Editing an antibody Fv against a Veillonella DUF4911 protein

The starting design is an antibody Fv with these heavy and light chains: VH: QVQLQESGPGLVKPSETLSLTCTVSGYSITKFGRWNWIRQPFGKGLEWMGYINSEGTTNFNPSLKNRVTISRDTSKNQFSLKLSSVTAADTAVYYCARSNNLNNLPYWGQGTTVTVSS VL: DIQMTQSPSSLSASVGDRVTITCRASQDISYFLNWYQQKPGKAPKLLIYYASNLESGVPSRFSGSGSGTDYTFTISSLQPEDIATYFCQQGYSYPLTFGGGTKLEIK

It sits across helix and loop residues of a DUF4911 domain-containing protein from Veillonella intestinalis: MDESYVYFKISPTHTNYVNRILEGYEYLGVMTTLQRAEGLCMVRSTFDTAPLVRQVLGSLDIELTFLEVDQIHDF

Predicted starting complex, target first:
């Protein structure tokens, strides 16, 4: 299975909004909230789709910070 | 439409503090976005100096050796740069600019020239 | 810091030519690569973001591509108004860093 994970942090108040945006795209990955109180989120994606996932998330009009996998230890 | 305009003295003496203000119109600096300062010595490349974001969090270029401070005045919709202990090497055009979560810069001020000279 | 190596530093071409400029990053920047046009006395103008996306209002003769460490900016058919200096910029990590620029002239 080709898997590529996109990690990001948002305000917890935006989790449902971000999930609905991602659900509006047919071929992007599925969003999971890893730590709701901290707003730590993940999209399980593929190598080919992860760049588009980052583009969609990074284009949103909310504060959103992409994280690398080694930054997840801080949560 | 978001518009940014730099203001401040064009001449600063060596060892003093350079102080510039960016006035933002058409968009609140407390909404999402990162509010950056970037400089360009004449005929040279661009150097990112730092940002302040919509929540007041700052991030500075370590190459500036902690000489940089960025602050904001939300009541005036402004953010400001201070660069301490300036030398002739700090002579440049200074730009303010807004970046987004993909870290590109679609909105720039017109730039203001600051000369460091005795 | 991520170093951006941009080439060529200057380029001369004729109207109608295909122009190509490259940037290499010192590490993988995962498509976080932007291209700007700067005319004398003006601020940079964003043309291409996230490696390949055309900024609104930018003519379709401009394009970008690449992945990993190697990225390319192309003008498919050079126009007289395209005389400018072009910069790449990585947005992967702070500090944000820019390429050294490519000065484009018309023959």
């Amino acid at each position: 299975m080709d898997e590529s994970y996109v990690y990001f942090k948002i305000s917890p108040t935006h989790t449902n909004y971000v999930n609905r945006i991602l659900e509006g795209y047919e071929y992007l990955g599925v969003m999971t909230t890893l730590q709701r109180a901290e707003g730590l989120c993940m999209v399980r994606s593929t190598f080919d789709t992860a760049p588009l996932v980052r583009q969609v998330l990074g284009s949103l009009d909310i504060e959103l910070t992409f994280l690398e996998v080694d930054q997840i230890h801080d949560f | 439409q978001v518009q940014l305009q730099e203001s401040g003295p064009g001449l600063v003496k060596p060892s003093e503090t350079l102080s510039l203000t960016c006035t933002v119109s058409g968009y609140s600096i407390t909404k999402f976005g990162r509010w950056n300062w970037i400089r360009q010595p004449f005929g040279k490349g661009l150097e990112w100096m730092g940002y302040i974001n919509s929540e007041g969090t700052t991030n500075f270029n370590p190459s500036l050796k902690n000489r940089v401070t960025i602050s904001r005045d939300t009541s005036k919709n402004q953010f400001s740069l201070k660069l301490s202990s300036v030398t002739a090497a700090d002579t440049a055009v200074y730009y303010c600019a807004r970046s987004n979560n993909l870290n590109n810069l679609p909105y720039w001020g017109q730039g203001t020239t600051v000369t460091v000279s005795s | 810091d991520i170093q951006m190596t941009q080439s060529p530093s200057s380029l001369s071409a004729s109207v109608g030519d295909r122009v190509t400029i490259t940037c290499r990053a010192s590490q993988d920047i995962s498509y976080f690569l932007n291209w700007y046009q700067q005319k004398p006395g003006k601020a940079p103008k964003l043309l291409i973001y996230y490696a390949s996306n055309l900024e609104s209002g930018v003519p379709s003769r401009f394009s970008g591509s690449g992945s990993g460490t190697d990225y390319t900016f192309t003008i498919s058919s050079l126009q007289p108004e395209d005389i400018a200096t072009y910069f790449c910029q990585q947005g992967y990590s702070y500090p944000l860093t820019f390429g050294g620029g490519t000065k484009l002239e018309i023959k």

All structures here are modelled, and every effect on binding is predicted from them, not measured. Numbering runs sequentially along each chain instead of following an antibody scheme. Binder residues are marked heavy or light.

The heavy chain covers the target loop from L60 to L64. Heavy N101, in CDR-H3, hydrogen-bonds to the backbone of target L60, I62 and L64, while heavy L102 rests against target Q55 and G58. Heavy R34 forms a salt bridge with target E63, heavy S54 hydrogen-bonds to the same glutamate, and heavy F32 lies over target D61 and I62. The light chain meets the target helix at P51, R54 and Q55 and reaches target F66 and E68, mostly through aromatic side chains. This design is the first incumbent, and each round edits the incumbent of the moment.

Round 1. Where heavy L102T + light Y50S is made, predicted affinity falls sharply. Heavy L102 normally covers target Q55 and G58, and light Y50 lies against target P51 and Q55 while hydrogen-bonding to the P51 backbone. The variant has no reliable placement. Both replacements are smaller and probably leave the helix poorly covered, though their effects cannot be separated.

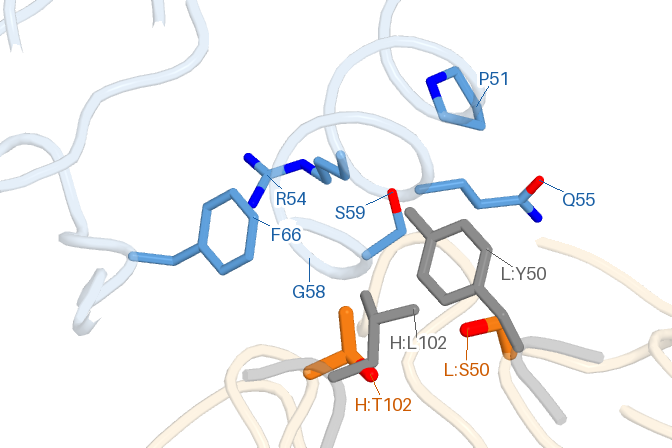
Heavy L102T + light Y50S, with old side chains in gray, new ones in orange, and target P51, R54, Q55, G58, S59 and F66 in blue. Only one of the repeated predictions is pictured each time, with dashes for its possible hydrogen bonds; the text counts only contacts that most of the models share.

Round 2. Following heavy L102W + light Y31I, the binder is expected to hold the target far less tightly. No dependable pose emerges. Tryptophan may be too bulky for the leucine's place against target G58, and isoleucine may not reproduce the contact of light Y31 with target P51.

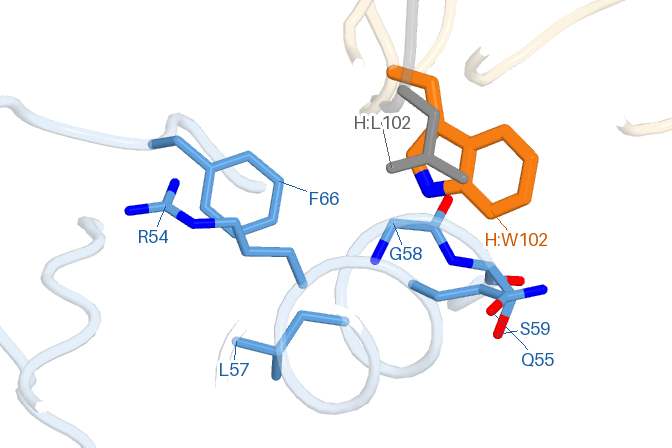
Heavy L102W with target R54, Q55, L57, G58, S59 and F66.

Round 3. Against the target, the heavy N101H + light Y49H form is predicted to perform far worse than the incumbent. Its placement is uncertain. An asparagine amide can both donate and accept hydrogen bonds, which suits the exposed target backbone beside heavy N101, and a histidine ring probably cannot match that geometry. Light Y49, a framework residue, only grazes target Q55 but may share the blame.

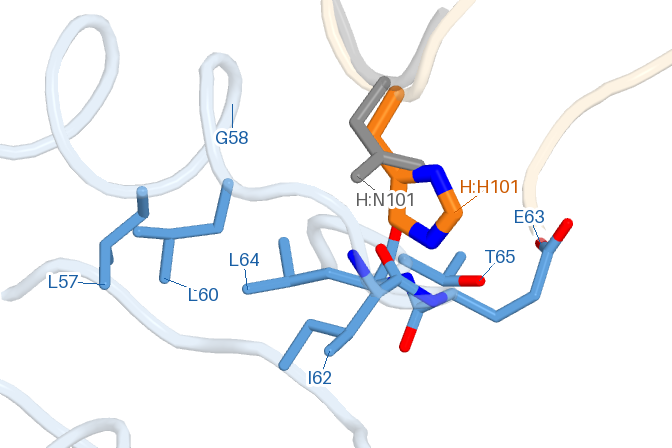
Heavy N101H, overlaid on the earlier pose, with target L57, G58, L60 and I62 to T65.

Round 4. Where heavy G33S + heavy E55N + light F32G + light N53H is made, computed affinity drops steeply. The variant finds no convincing pose. Glycine removes the light F32 ring that lies against target R54 and F66, and histidine replaces the light N53 amide that hydrogen-bonds to target Q55. Both heavy positions originally just brush target E63. Any of these edits could contribute.

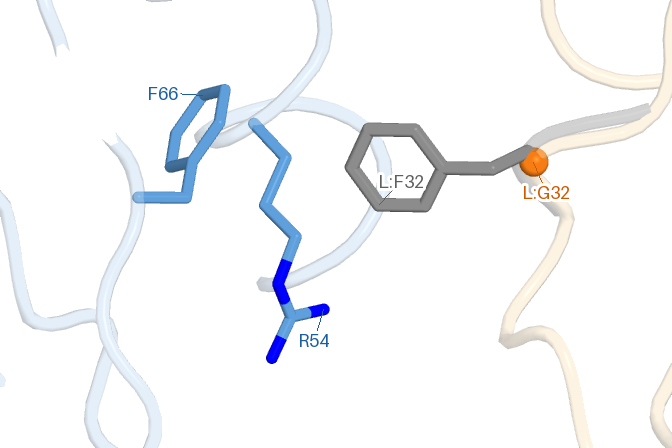
Light F32G, overlaid on the earlier pose, with target R54 and F66.

Round 5. Following heavy N101S + light Y31D, the binder is predicted to bind much more weakly. It cannot be placed with confidence. Serine is polar but probably too short to make the backbone bonds of heavy N101, and aspartate puts a charge where light Y31 meets the nonpolar ring of target P51.

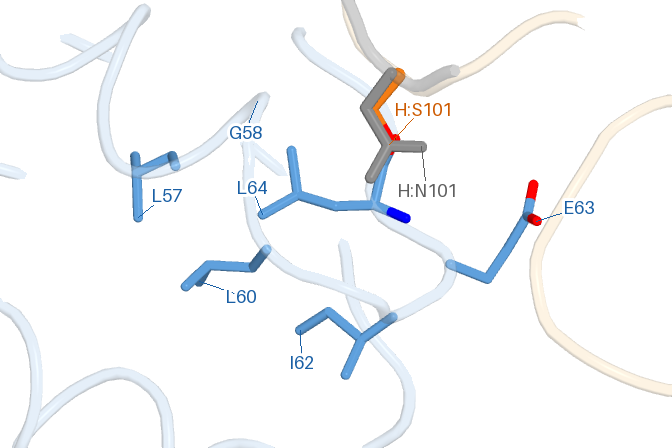
Heavy N101S with target L57, G58, L60 and I62 to L64.

Round 6. The heavy G33H + light Y49Q form performs far worse than the incumbent in the prediction. The original residues only skim target E63 and Q55, respectively, and the variant has no trustworthy pose, so contacts do not explain the loss. The glycine or the framework tyrosine may help shape the binding loops.

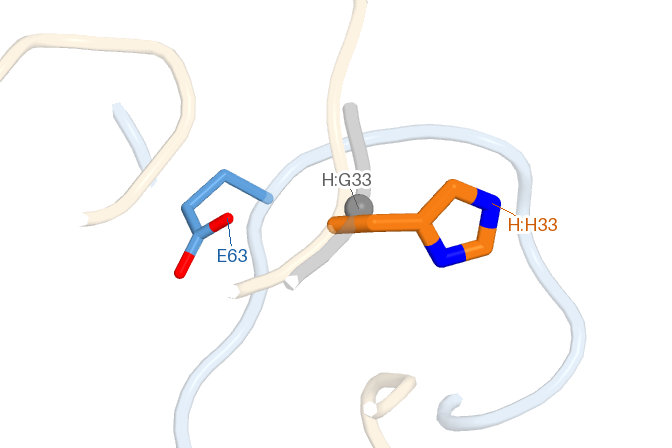
Heavy G33H with target E63.

Round 7. Where light Y92H is made, predicted affinity is roughly preserved. Histidine, like tyrosine, lies against target E68 and hydrogen-bonds to it, so either polar ring seems to serve. With no clear gain, the starting design remains the incumbent.

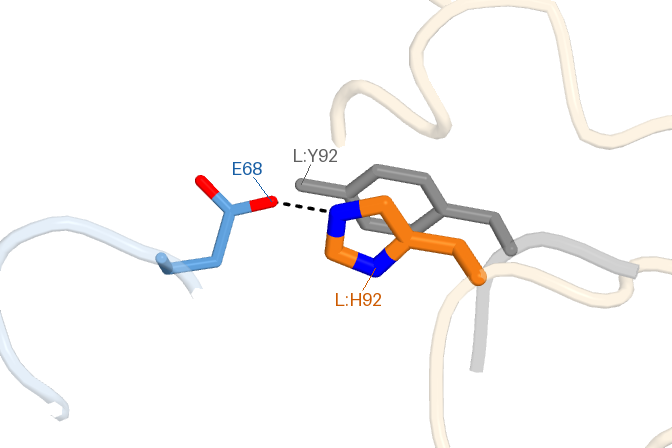
Light Y92H with target E68.

Round 8. Following heavy E55M, the binder is expected to bind far less tightly. The glutamate makes only marginal contact with target E63, yet this edit alone leaves no reliable pose. The contacts offer no explanation, though CDR-H2 may depend on the glutamate indirectly.

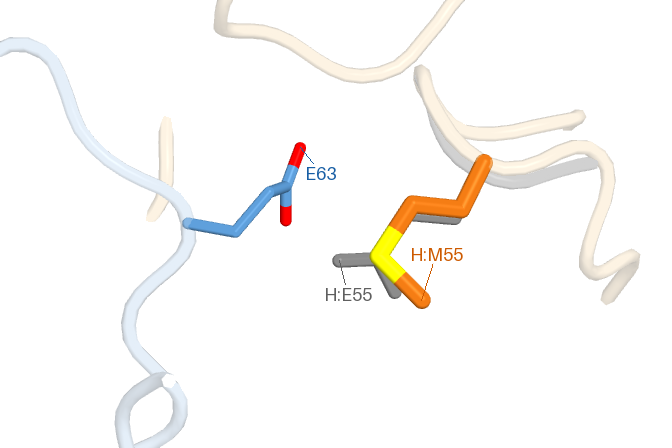
Heavy E55M, overlaid on the earlier pose, with target E63.

Round 9. Against the target, the heavy F32L + light F32L + light Y49L + light Y92P form is computed to fare far worse than the incumbent. Its pose is unresolved. The edits strip away rings that meet target D61, I62, R54, F66 and E68, probably thinning the packing across the site, and proline may also distort CDR-L3.

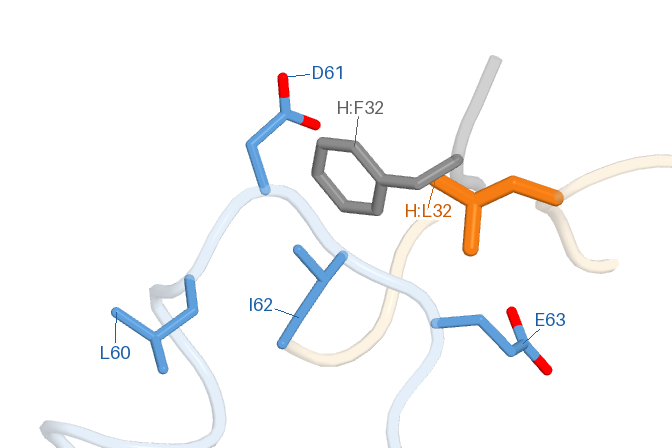
Heavy F32L with target L60 to E63.

Round 10. Where heavy T57D + heavy N59I + light S30Y + light S93R is made, predicted affinity climbs. None of the old residues holds a steady contact with the target. Light R93 now lies against target E68 and forms salt bridges with target E68 and D70, while light Y30 brushes target E3 and R54. The new heavy residues stay out of contact, and heavy S54 loses its hydrogen bond to target E63. A long cation reaching an acidic patch is the likeliest source of the gain, but it is not tested alone. All four edits pass into the new incumbent.

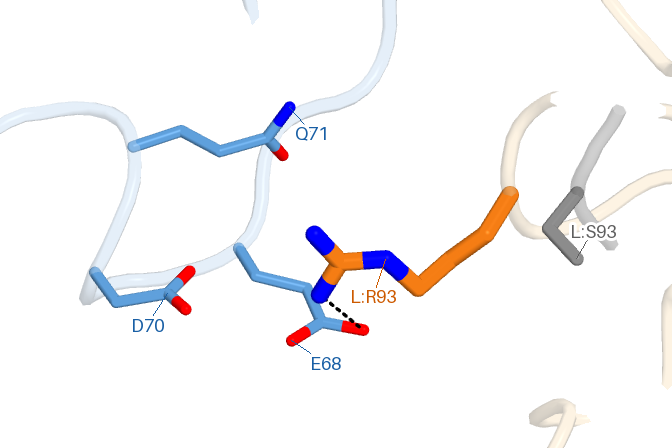
Light S93R with target E68, D70 and Q71.

Round 11. Following light Y92K, the binder is predicted to bind about as tightly as the incumbent. Lysine trades the tyrosine's packing and hydrogen bond at target E68 for a salt bridge, but also brings positive charge close to target R54. These effects may cancel, and the tyrosine stays.

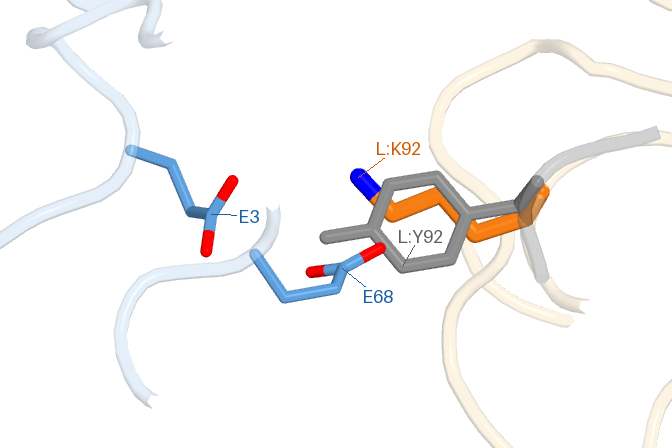
Light Y92K with target E3 and E68.

Round 12. Against the target, the light N53D form is modelled as performing worse than the incumbent. The hydrogen bond to target Q55 disappears, the aspartate finds no lasting partner, and the pose shifts. Aspartate has the shape of asparagine but lacks its donor group, which suggests that the neutral amide matters here.

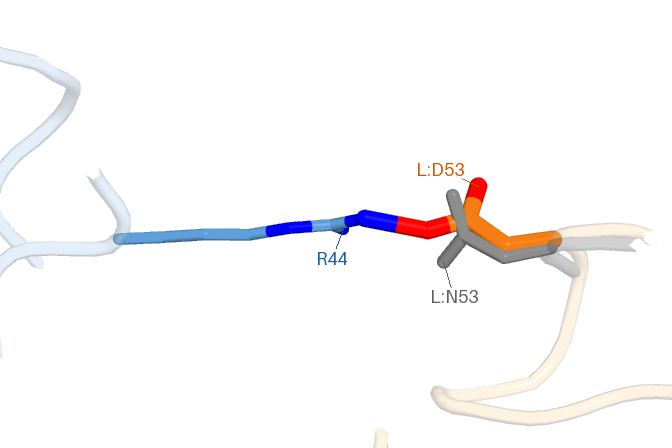
Light N53D with target R44, the earlier binder overlaid on the variant's pose.

Round 13. Where heavy N101H + light R93H is made, computed affinity plunges. As in round 3, a variant carrying heavy H101 cannot be placed reliably. Light H93, shorter than arginine and mostly uncharged, is also unlikely to keep the salt bridges to target E68 and D70.

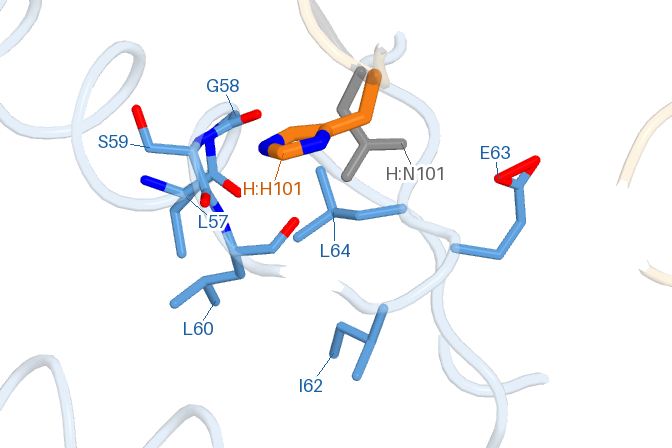
Heavy N101H, overlaid on the earlier pose, with target L57 to L60 and I62 to L64.

Round 14. Following heavy F32N + light D28I + light Y30D + light Y31F, the binder is expected to bind much less tightly. Heavy N32 still meets target D61 and I62 but loses target E63, which the phenylalanine also covers in this incumbent. Light D30 grazes target R54 and no longer reaches target E3, while light F31 stays against target P51. Light I28 removes a negative charge near target E3, but any benefit is outweighed.

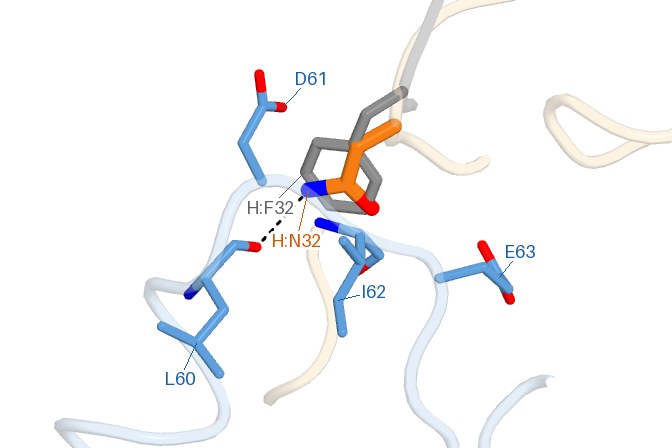
Heavy F32N with target L60 to E63.

Round 15. The heavy F32M + light Y31F form is predicted to perform worse than the incumbent. Methionine likewise keeps target D61 and I62 and loses target E63, hinting that a broad ring covers this loop better. Light F31 retains its contact with target P51, but it appears in both this round and the previous one, so it cannot be ruled out as a cause.

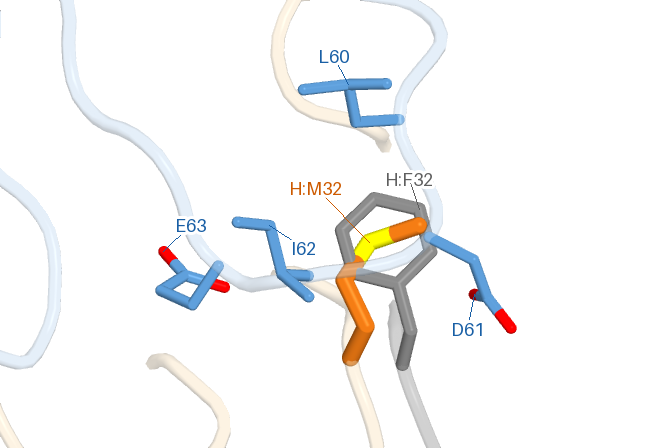
Heavy F32M with target L60 to E63.

Round 16. Where heavy N104Y + light Y31N is made, modelled affinity rises. Heavy position 104 has no steady target contact before or after, and light N31 only skims target P51, where the tyrosine packs more fully. The contacts do not account for the gain, though heavy Y104 might support CDR-H3 from within. Both edits are carried forward.

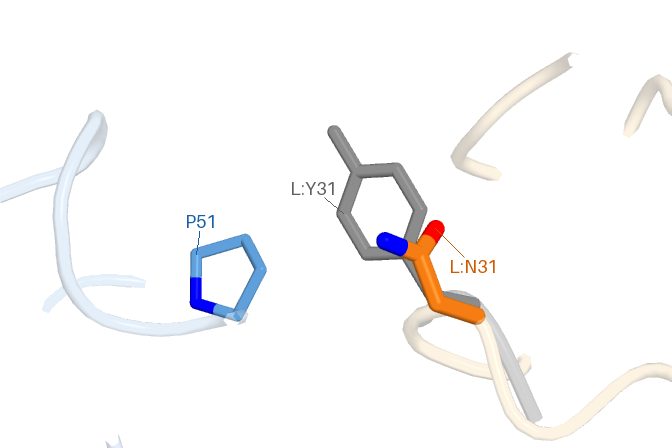
Light Y31N with target P51.

Round 17. Following heavy P106D, the binder is predicted to bind more tightly. Neither residue makes lasting contact with the target, so the effect of this lone edit is presumably indirect. Removing the rigid proline may let the base of CDR-H3 settle more favorably. The edit joins the incumbent.

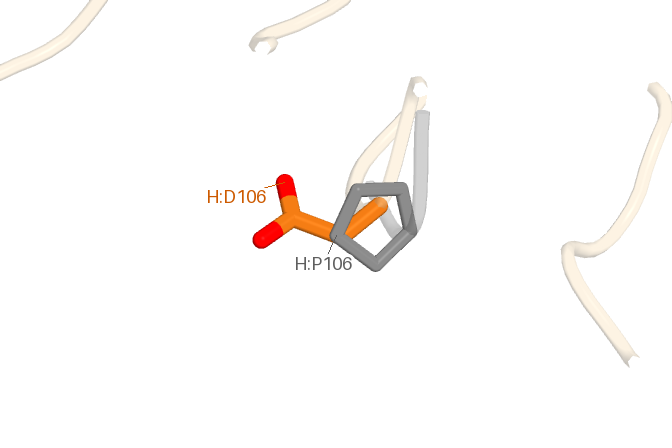
Heavy P106D, with no target residue near enough to draw.

Round 18. Against the target, the heavy N101L form is computed to perform far worse than the incumbent. No credible pose remains. Leucine is close to asparagine in size, but its side chain cannot hydrogen-bond to the backbone of target L60, I62 and L64. This edit isolates the position and, in line with the histidine and serine variants, suggests that both the reach and the chemistry of the amide are needed.

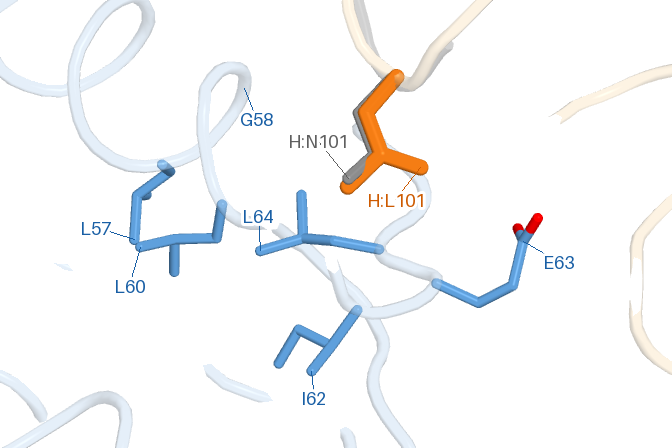
Heavy N101L, overlaid on the earlier pose, with target L57, G58, L60 and I62 to L64.

The best design is the incumbent from round 17, carrying heavy T57D + N59I + N104Y + P106D and light S30Y + Y31N + S93R. It is predicted to bind far better than the start, and its interface is modelled with confidence.

Its sequences are: VH: QVQLQESGPGLVKPSETLSLTCTVSGYSITKFGRWNWIRQPFGKGLEWMGYINSEGDTIFNPSLKNRVTISRDTSKNQFSLKLSSVTAADTAVYYCARSNNLNYLDYWGQGTTVTVSS VL: DIQMTQSPSSLSASVGDRVTITCRASQDIYNFLNWYQQKPGKAPKLLIYYASNLESGVPSRFSGSGSGTDYTFTISSLQPEDIATYFCQQGYRYPLTFGGGTKLEIK

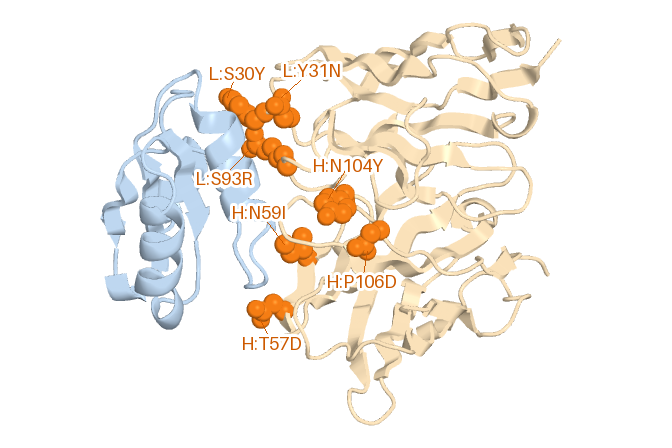
The whole final complex, with the target in pale blue, the binder in pale orange and side chains that differ from the start as orange spheres.

Along the target loop from L60 to L64, the predictions favor an asparagine at heavy 101 to bond with the backbone and an aromatic ring at heavy 32 to cover target D61 to E63. Heavy R34 pairs with target E63 in both the starting and final designs, though it is never edited. At the target helix, they favor a neutral amide at light 53 for target Q55. They also favor keeping leucine at heavy 102 against target G58, tyrosine at light 50 against target P51 and Q55, and phenylalanine at light 32 against target R54 and F66, although that evidence comes from combined edits.

At the acidic edge formed by target E68 and D70, the favored design places an arginine at light 93, and it adds a tyrosine at light 30 that ends up packed against target E3 and R54. Light 92 accepts tyrosine, histidine or lysine, each able to make a polar contact with target E68, and light 31 need not be aromatic.

The predictions argue against replacing heavy N101, making light 53 acidic or removing several interface rings at once. Positions with little or no target contact also deserve attention, since methionine at heavy 55 costs a great deal of predicted affinity while aspartate at heavy 106 improves it.